# Fitting a nanobody to a DNA polymerase beta domain

A phenylalanine projects from a helix of the target, a bacterial DNA polymerase beta domain protein region, and the starting nanobody gathers several side chains around it. All structures and binding effects here are computed predictions, not measurements.

Target: MNGALGHRISAAVERCFAEDDRLLAVYLLGSAVRDELRRESDIDLALMPKPGTSIPAIERFNVAGCLSAQLGRQVDLGELGSHNLVYAREAILTGERIYLRDAFAADLRAATLLGMYFRFNEEREEVLDAYRAG

Starting binder: EVKLVESGGGLVQPGGSLRLSCAASGFTFSRARMAWYRQTPGKQRDLVADIWNNIPINYGDSVKGRFTISRDNTKNTVYLQMNSLKPEDTAVYYCTAMYFDRGWFPKIKASWGQGTQVTVSS

Predicted complex (target, then binder):
């Protein structure tokens, strides 16, 4: 996304995370990815932190408020990780990466999470096939 | 549905006081971070005060010592007591809530009321 909304979101993320080096990237999700010309939609964002790190809940509350104030809209803020692979797959494959600090690390992290998702999905299918056979 | 309704705004002389209220519903109020922001035309919304677990955490530099945020979890209401008001405090004041969504993987939502006008002038 190269639209004015994407630039506003990226600038807001930079301001709200200026001193936090745990963040690799941010993805825009949902209808907002397609709503460059629309007004009043909630902004759905997924944070991608470095592997093995997580942004504590109190800090994520602060960032959600900061982003919402900067953007003048309601903000939904999630966090990508191995604990929510379905969400990670959605963000990476159908969302838009609107903010980036470290392209190599973010690409590697995205590939890692997707690989985990596909492995998880293959294992699920094997279990379902076993139940159908039995 | 989340609902935040501000009240208590109005016209007041410099040096006067106002108390803003924000009635909240549609989320677990006691677990939310509540805040007041304000906005003048053409400017970004600025944090005025926030409160977590009945403990005020932040105040804007220009309001410290004059404004007090508080909450009443039995009434699902957050308050902003504004004393020693100045013309510079003229703005639309917004109540905000930051809370966990109830989805199968929790996200933090930041929701806003419609605002209440405060005007400080002689």
């Amino acid at each position: 996304m190269n639209g004015a909304l994407g630039h506003r979101i990226s600038a807001a993320v930079e301001r709200c995370f200026a001193e936090d080096d745990r963040l690799l990237a941010v993805y825009l999700l949902g209808s907002a990815v397609r709503d460059e010309l629309r007004r009043e939609s909630d902004i759905d964002l997924a944070l991608m932190p470095k592997p093995g790190t997580s942004i504590p809940a109190i800090e994520r509350f602060n960032v959600a408020g900061c982003l919402s104030a900067q953007l003048g809209r309601q903000v939904d803020l999630g966090e990508l990780g191995s604990h929510n692979l379905v969400y990670a797959r959605e963000a990476i494959l159908t969302g838009e990466r609107i903010y980036l600090r470290d392209a190599f690390a973010a690409d590697l992290r995205a590939a890692t999470l997707l690989g985990m998702y596909f492995r998880f999905n293959e294992e699920r299918e094997e279990v379902l096939d076993a139940y159908r056979a039995g | 549905e989340v609902k935040l309704v501000e009240s208590g705004g109005g016209l007041v002389q410099p040096g006067g006081s106002l108390r803003l209220s924000c009635a909240a519903s549609g989320f677990t109020f006691s677990r939310a971070r509540m805040a007041w922001y304000r906005q003048t035309p053409g400017k970004q919304r600025d944090l005025v005060a926030d409160i977590w677990n009945n403990i005020p955490i932040n105040y804007g530099d220009s309001v410290k010592g004059r404004f007090t945020i508080s909450r009443d979890n039995t009434k699902n209401t957050v308050y902003l007591q504004m004393n020693s008001l100045k013309p510079e405090d003229t703005a639309v004041y917004y109540c905000t809530a930051m809370y966990f969504d109830r989805g199968w993987f929790p996200k933090i939502k930041a929701s806003w009321g419609q605002g209440t006008q405060v005007t400080v002038s002689s």

Numbering is sequential along each chain, with no antibody scheme. Each variant mutates the template, the best binder so far.

## F105M and A110L

Problem: In CDR3, binder F105 rests on target Y87, while binder A110 touches target A64 and pairs backbones with V75. Would the F105M, A110L variant lose grip?

Solution: Yes, its predicted grip loosens greatly, and no reliable pose emerges. Leucine may crowd the backbone pairing, though neither mutation is isolated.

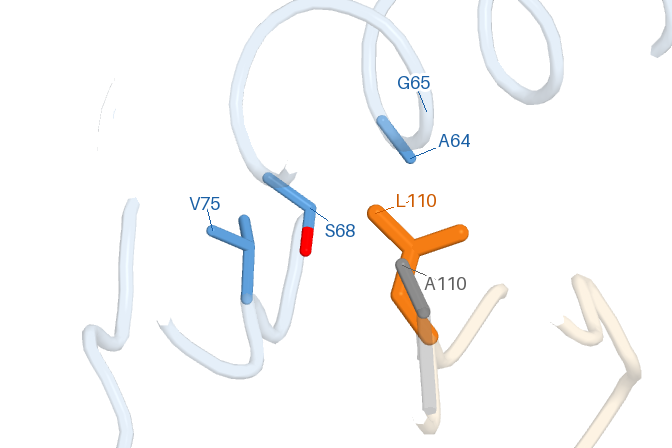
A110L overlaid on the earlier pose, with the old side chain gray, the new orange, and target A64, G65, S68 and V75 blue. Only one of the repeated predictions is pictured each time, with dashes for its possible hydrogen bonds; some don't hold up in repeat predictions, and the text doesn't count them.

## F105G and P106D

Problem: Binder F105 touches target Y87, and binder P106 has no steady partner. Explain what F105G with P106D does to binding.

Solution: The pair enhances predicted binding and enters the template. G105 grazes target E79 and N84, D106 grazes target R60 and L77, and binder K107 leaves target G78. Adding glycine and removing proline may let the loop settle more comfortably.

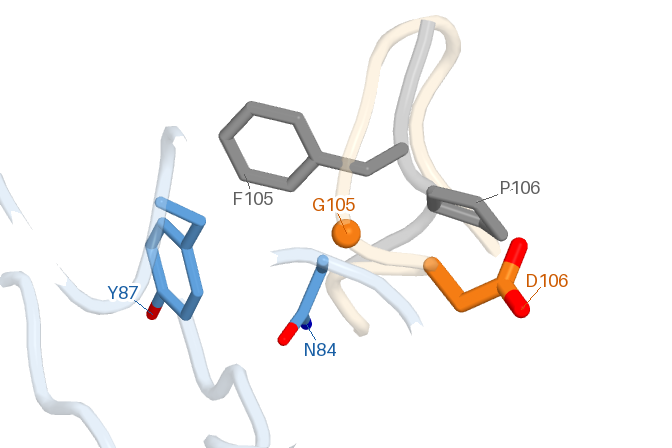
F105G and P106D near target N84 and Y87.

## I108F

Problem: Binder I108, in CDR3, lies against target R60 and F61 and pairs backbones with L77. True or false: I108F changes binding very little.

Solution: False; predicted binding deteriorates sharply, leaving no trustworthy pose. The ring probably fits poorly where the backbones meet.

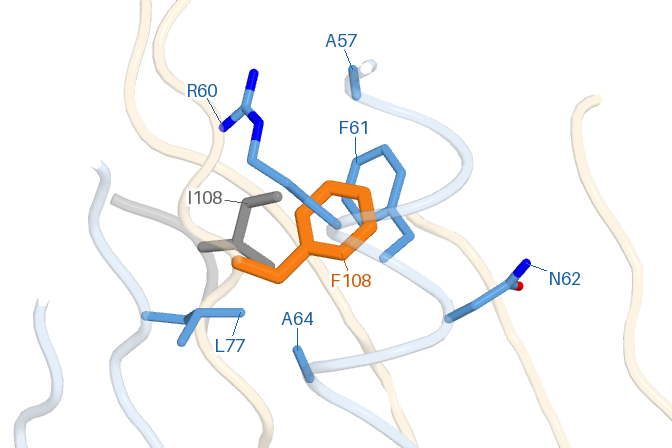
I108F overlaid on the earlier pose, near target R60, F61 and L77.

## S111Q

Problem: Binder S111, in CDR3, only brushes target Q74. Does S111Q retain less affinity than the template?

Solution: No, predicted affinity is about the same, so serine stays. Glutamine also just brushes Q74, suggesting a peripheral position. Binder F100 and K107 gain contact with target R60 and G78, respectively, without evident benefit.

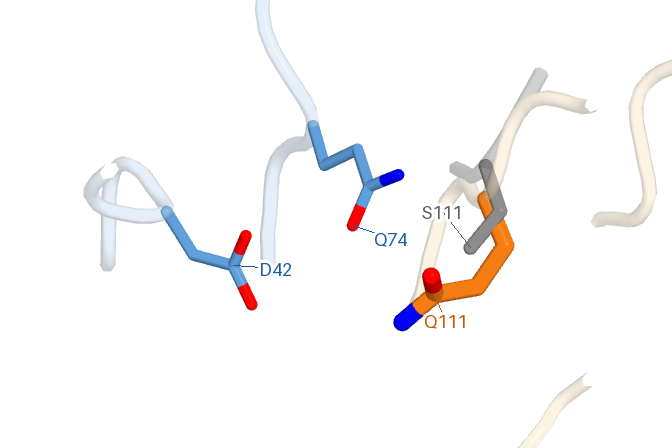
S111Q near target D42 and Q74.

## M98V and A110L

Problem: In CDR3, binder M98 covers target F61 and G65, and binder A110 meets target A64 and V75. Would swapping in M98V and A110L be an upgrade?

Solution: No, it is a large predicted downgrade, with no dependable pose. Valine may be too short, but both variants carrying A110L fare badly, casting suspicion on leucine's bulk.

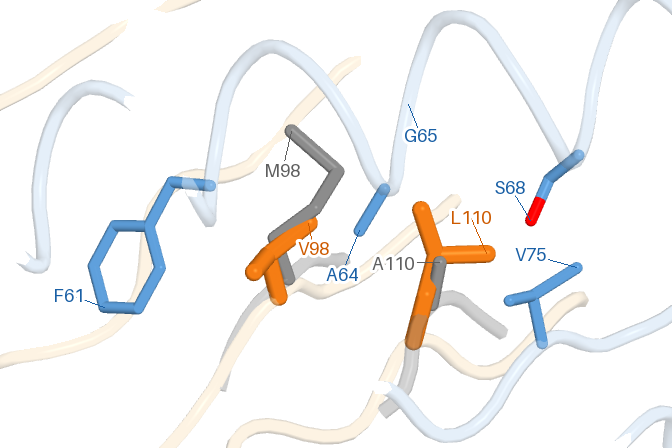
M98V and A110L near target F61, A64, G65 and V75.

## R33Y and I108L

Problem: Binder R33, in CDR1, touches target F61 and hydrogen-bonds to N62 and the I58 backbone. Binder I108 meets target R60, F61 and L77. Would R33Y with I108L lose grip?

Solution: Yes, the modelled grip is far looser and the pose uncertain. Lost arginine bonds or altered branching at 108 could be responsible.

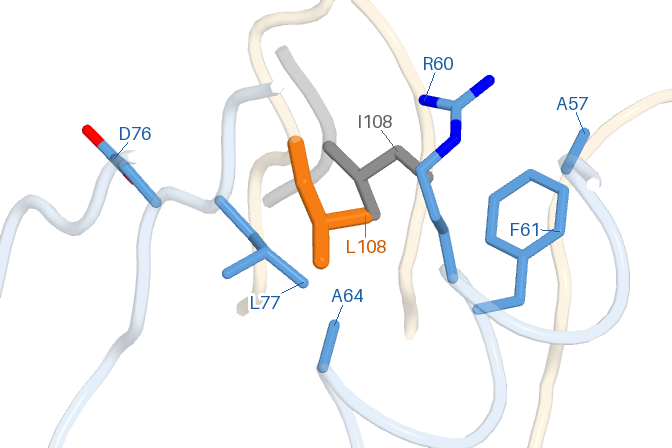
I108L overlaid on the earlier pose, near target R60, F61 and L77.

## I55G

Problem: Binder I55, in CDR2, has no steady target contact. Explain what I55G does to binding.

Solution: It enhances predicted binding and is carried forward. Glycine has no steady partner either, but binder W52 gains target N62, and binder R33 trades its N62 hydrogen bond for one to the target F61 backbone. Binder Y37 loses a bond to the target G65 backbone. The benefit seems indirect, perhaps from a more pliable CDR2.

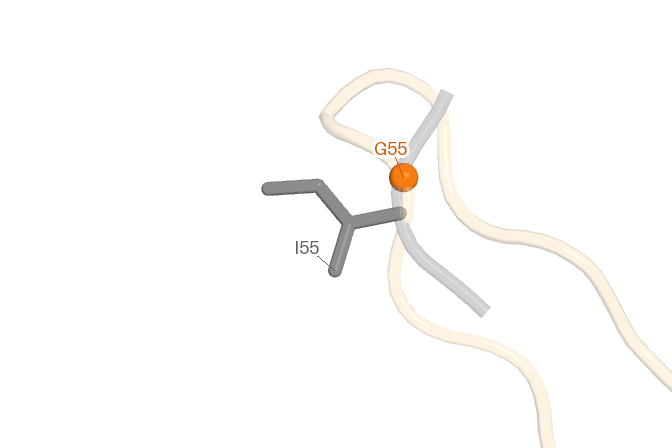
I55G, with no target residue close enough to draw.

## W52F and I108L

Problem: Binder W52, in CDR2, spans target I58, F61 and N62, while binder I108 meets target R60, F61 and L77. True or false: W52F with I108L changes binding very little.

Solution: False; computed binding deteriorates severely, without a credible pose. Both mutations reshape the surface around target F61, so either could spoil the fit.

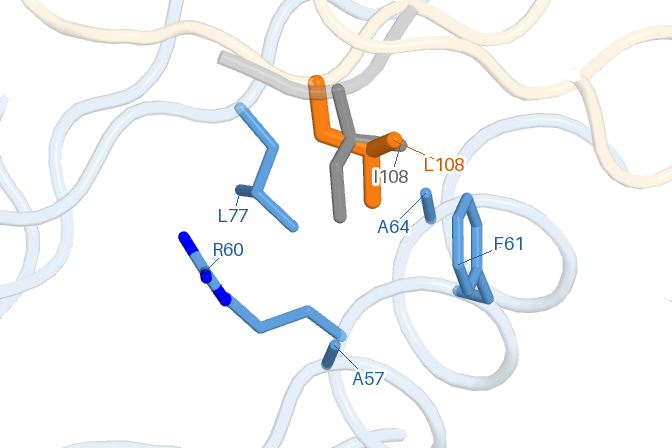
I108L near target R60, F61, A64 and L77.

## K107R

Problem: Binder K107, in CDR3, forms a salt bridge with target D44 and touches G78 and Y87. Does K107R retain less affinity?

Solution: No, predicted affinity is roughly equal, and lysine stays. Arginine keeps those contacts and also bridges to target D76, while binder K109 gains a bridge to target D42. However, binder D101 now sits near target D76, and their repulsion may offset the gains.

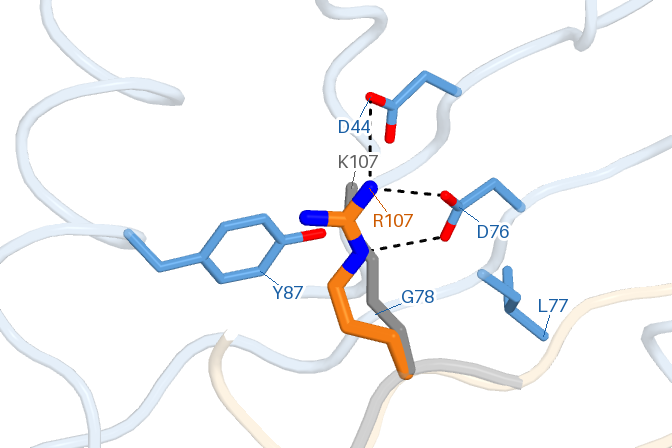
K107R near target D44, D76, G78 and Y87.

## K109Y

Problem: Binder K109, in CDR3, lies against target D76 in a salt bridge. Suppose someone swaps in K109Y. Is that an upgrade?

Solution: No, it is a steep predicted downgrade, with no reliable placement. A rigid, neutral ring probably suits this acidic spot less than flexible lysine, though shape and charge cannot be separated.

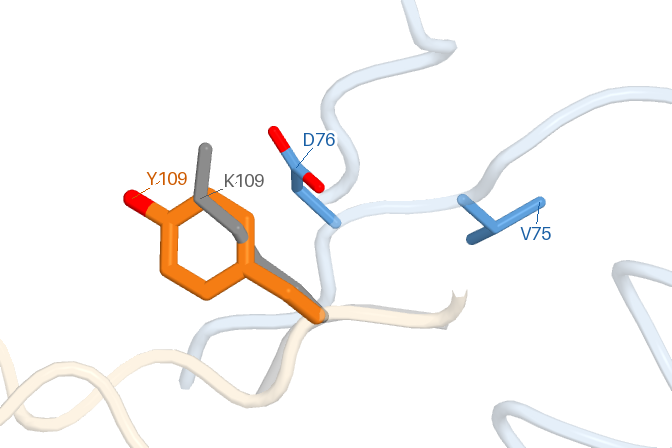
K109Y near target V75 and D76.

## R33Y

Problem: Binder R33 hydrogen-bonds to the target F61 backbone. Would the R33Y variant lose grip?

Solution: Yes, this mutation alone greatly loosens the predicted grip, leaving the pose unresolved. Tyrosine likely cannot mimic arginine's flexible reach toward the helix.

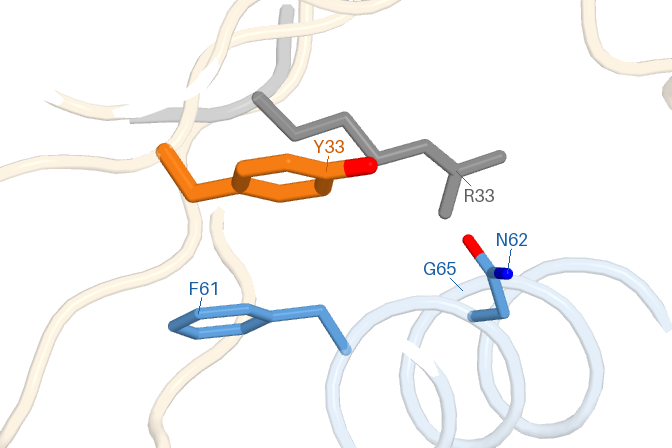
R33Y near target F61, N62 and G65.

## I108N and S111D

Problem: Binder I108 meets target R60, F61 and L77, and binder S111 grazes target Q74. Explain what I108N with S111D does to binding.

Solution: The pair badly impairs predicted binding, and no convincing pose remains. Polar asparagine plausibly sacrifices hydrophobic packing, although the aspartate may contribute.

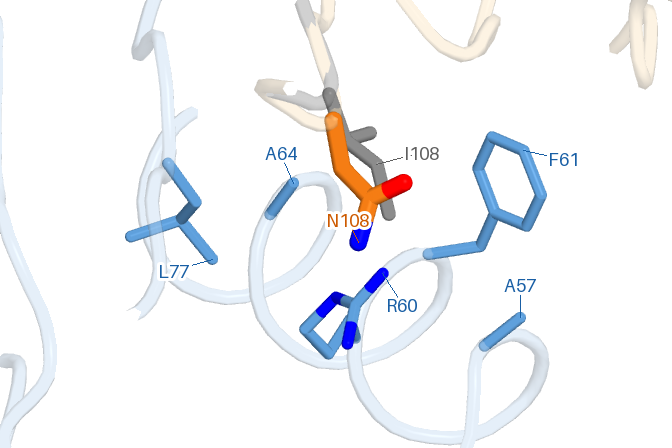
I108N near target R60, F61 and L77.

## R33I and I108L

Problem: Binder R33 bonds to the target F61 backbone, and binder I108 contacts target R60, F61 and L77. True or false: R33I with I108L changes binding very little.

Solution: False; modelled binding falls steeply, with no secure pose. Isoleucine's side chain cannot hydrogen-bond, but I108L may share the blame.

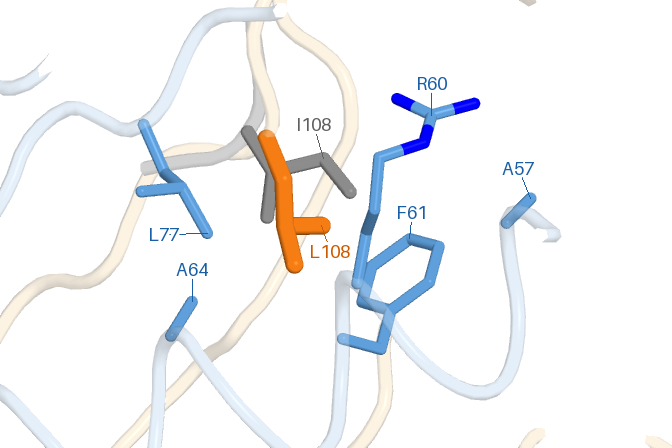
I108L overlaid on the earlier pose, near target A57, R60, F61 and L77.

## R33D and I108R

Problem: Binder R33 and I108 both engage target F61, by hydrogen bonding and packing respectively. Does R33D with I108R retain less affinity?

Solution: Yes, far less is predicted, and the pose is unreliable. Aspartate may fall short of the helix, while arginine brings bulk and charge to a nonpolar contact.

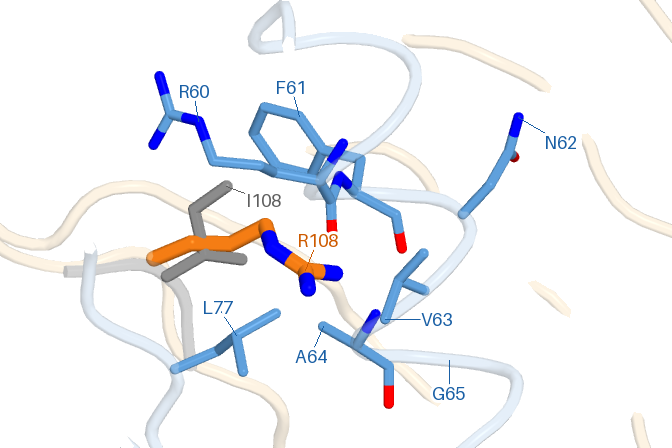
I108R overlaid on the earlier pose, near target R60, F61, A64 and L77.

## R33Y and W52F

Problem: Binder R33 bonds to the target F61 backbone, and binder W52 covers target I58, F61 and N62. Would swapping in R33Y and W52F be an upgrade?

Solution: No, it is a major predicted downgrade, lacking a clear pose. R33Y is damaging alone, so this says little about W52F.

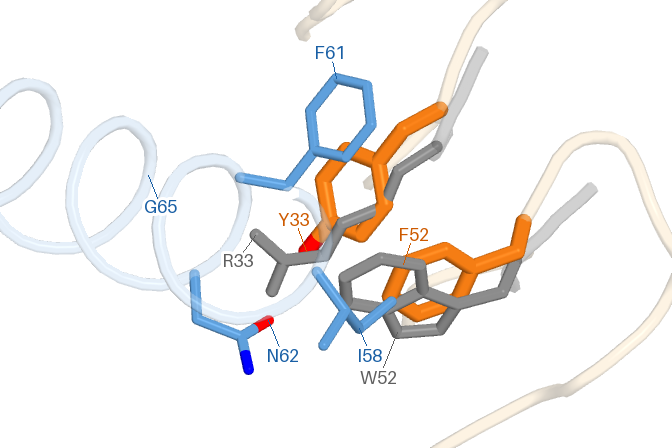
R33Y and W52F near target I58, F61 and N62.

## I108L

Problem: Binder I108 nestles against target R60 and F61, its backbone bonded to L77. Would the I108L variant lose grip?

Solution: Yes, its predicted grip loosens drastically. Leucine keeps those contacts and adds target A64, so local contacts do not explain the drop. Binder F100 and W104 gain contacts, but binder W52, M98 and D106 lose links to target N62, G65 and R60, respectively. Different branching may shift the whole interface.

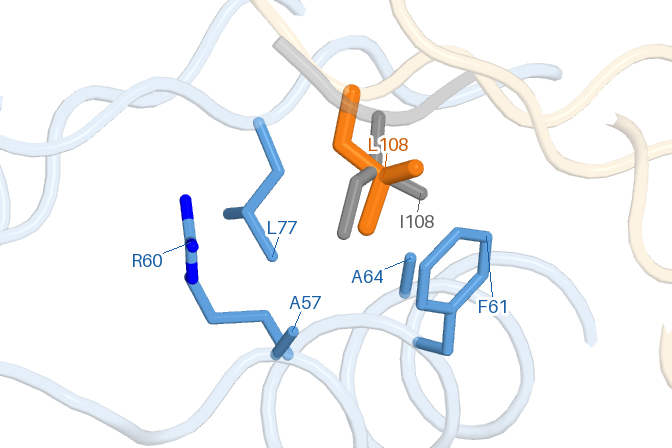
I108L near target R60, F61, A64 and L77.

## P56V and Y99F

Problem: Binder P56, in CDR2, has no steady partner, and binder Y99, in CDR3, skims target F61. Explain what P56V with Y99F does to binding.

Solution: The pair enhances predicted binding and joins the template. V56 still lacks a partner, and F99 still skims F61. Binder M98 leaves target G65, and binder K109 loses its bridge to target D76, which therefore seems dispensable. The contacts do not explain the gain.

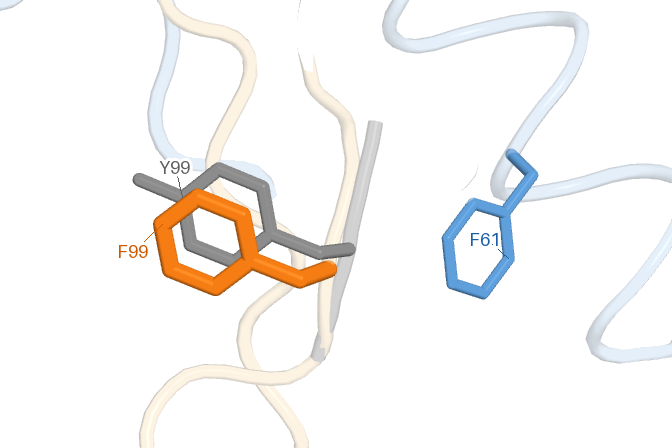
Y99F near target F61.

## W52F and W104T

Problem: Binder W52 covers target I58, F61 and N62, and binder W104, in CDR3, leans on target Y87. True or false: W52F with W104T changes binding very little.

Solution: False; predicted binding deteriorates greatly. F52 keeps target I58 and F61 but loses N62, and T104 has no steady contact. Binder M98, K107 and K109 regain earlier contacts, apparently too little to replace the broad tryptophan surfaces. Neither mutation is isolated.

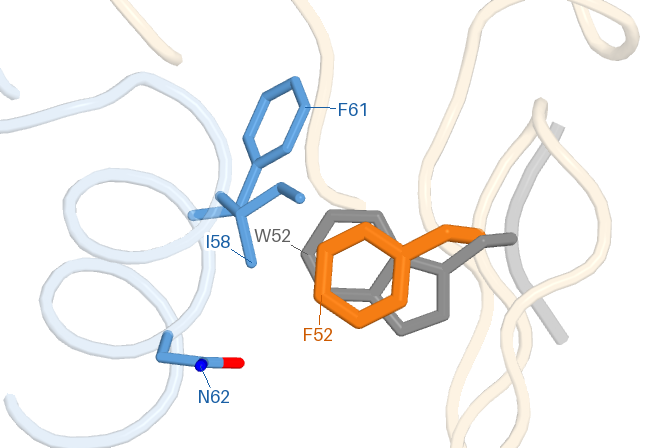
W52F near target I58, F61 and N62.

## F105G, P106D, I55G, P56V and Y99F together

The best design carries these five mutations. Its predicted binding is far better than the start's, with moderate confidence in the interface.

Final binder: EVKLVESGGGLVQPGGSLRLSCAASGFTFSRARMAWYRQTPGKQRDLVADIWNNGVINYGDSVKGRFTISRDNTKNTVYLQMNSLKPEDTAVYYCTAMFFDRGWGDKIKASWGQGTQVTVSS

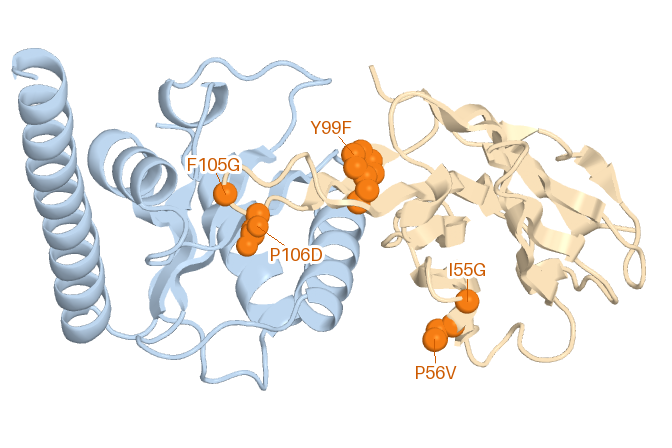
The final complex, with the target pale blue, the binder pale orange and side chains that differ from the start as orange spheres.

The predictions favor surrounding target F61 with binder R33, W52, M98, F100 and I108. Single mutations support arginine at 33 and isoleucine at 108, where even leucine is costly. Only paired mutations support tryptophan at 52 and 104, methionine at 98 and a small residue at 110.

In the favored pose, binder I108 and A110 pair backbones with target L77 and V75. Binder Y37, R45 and W112 rest around target A69, and lysine or arginine at binder position 107 meets target D44.

Predicted gains come from loop positions with little target contact. The predictions argue against tyrosine at binder 33 or 109, reshaping 108 and, less certainly, enlarging 110 or shrinking the tryptophans.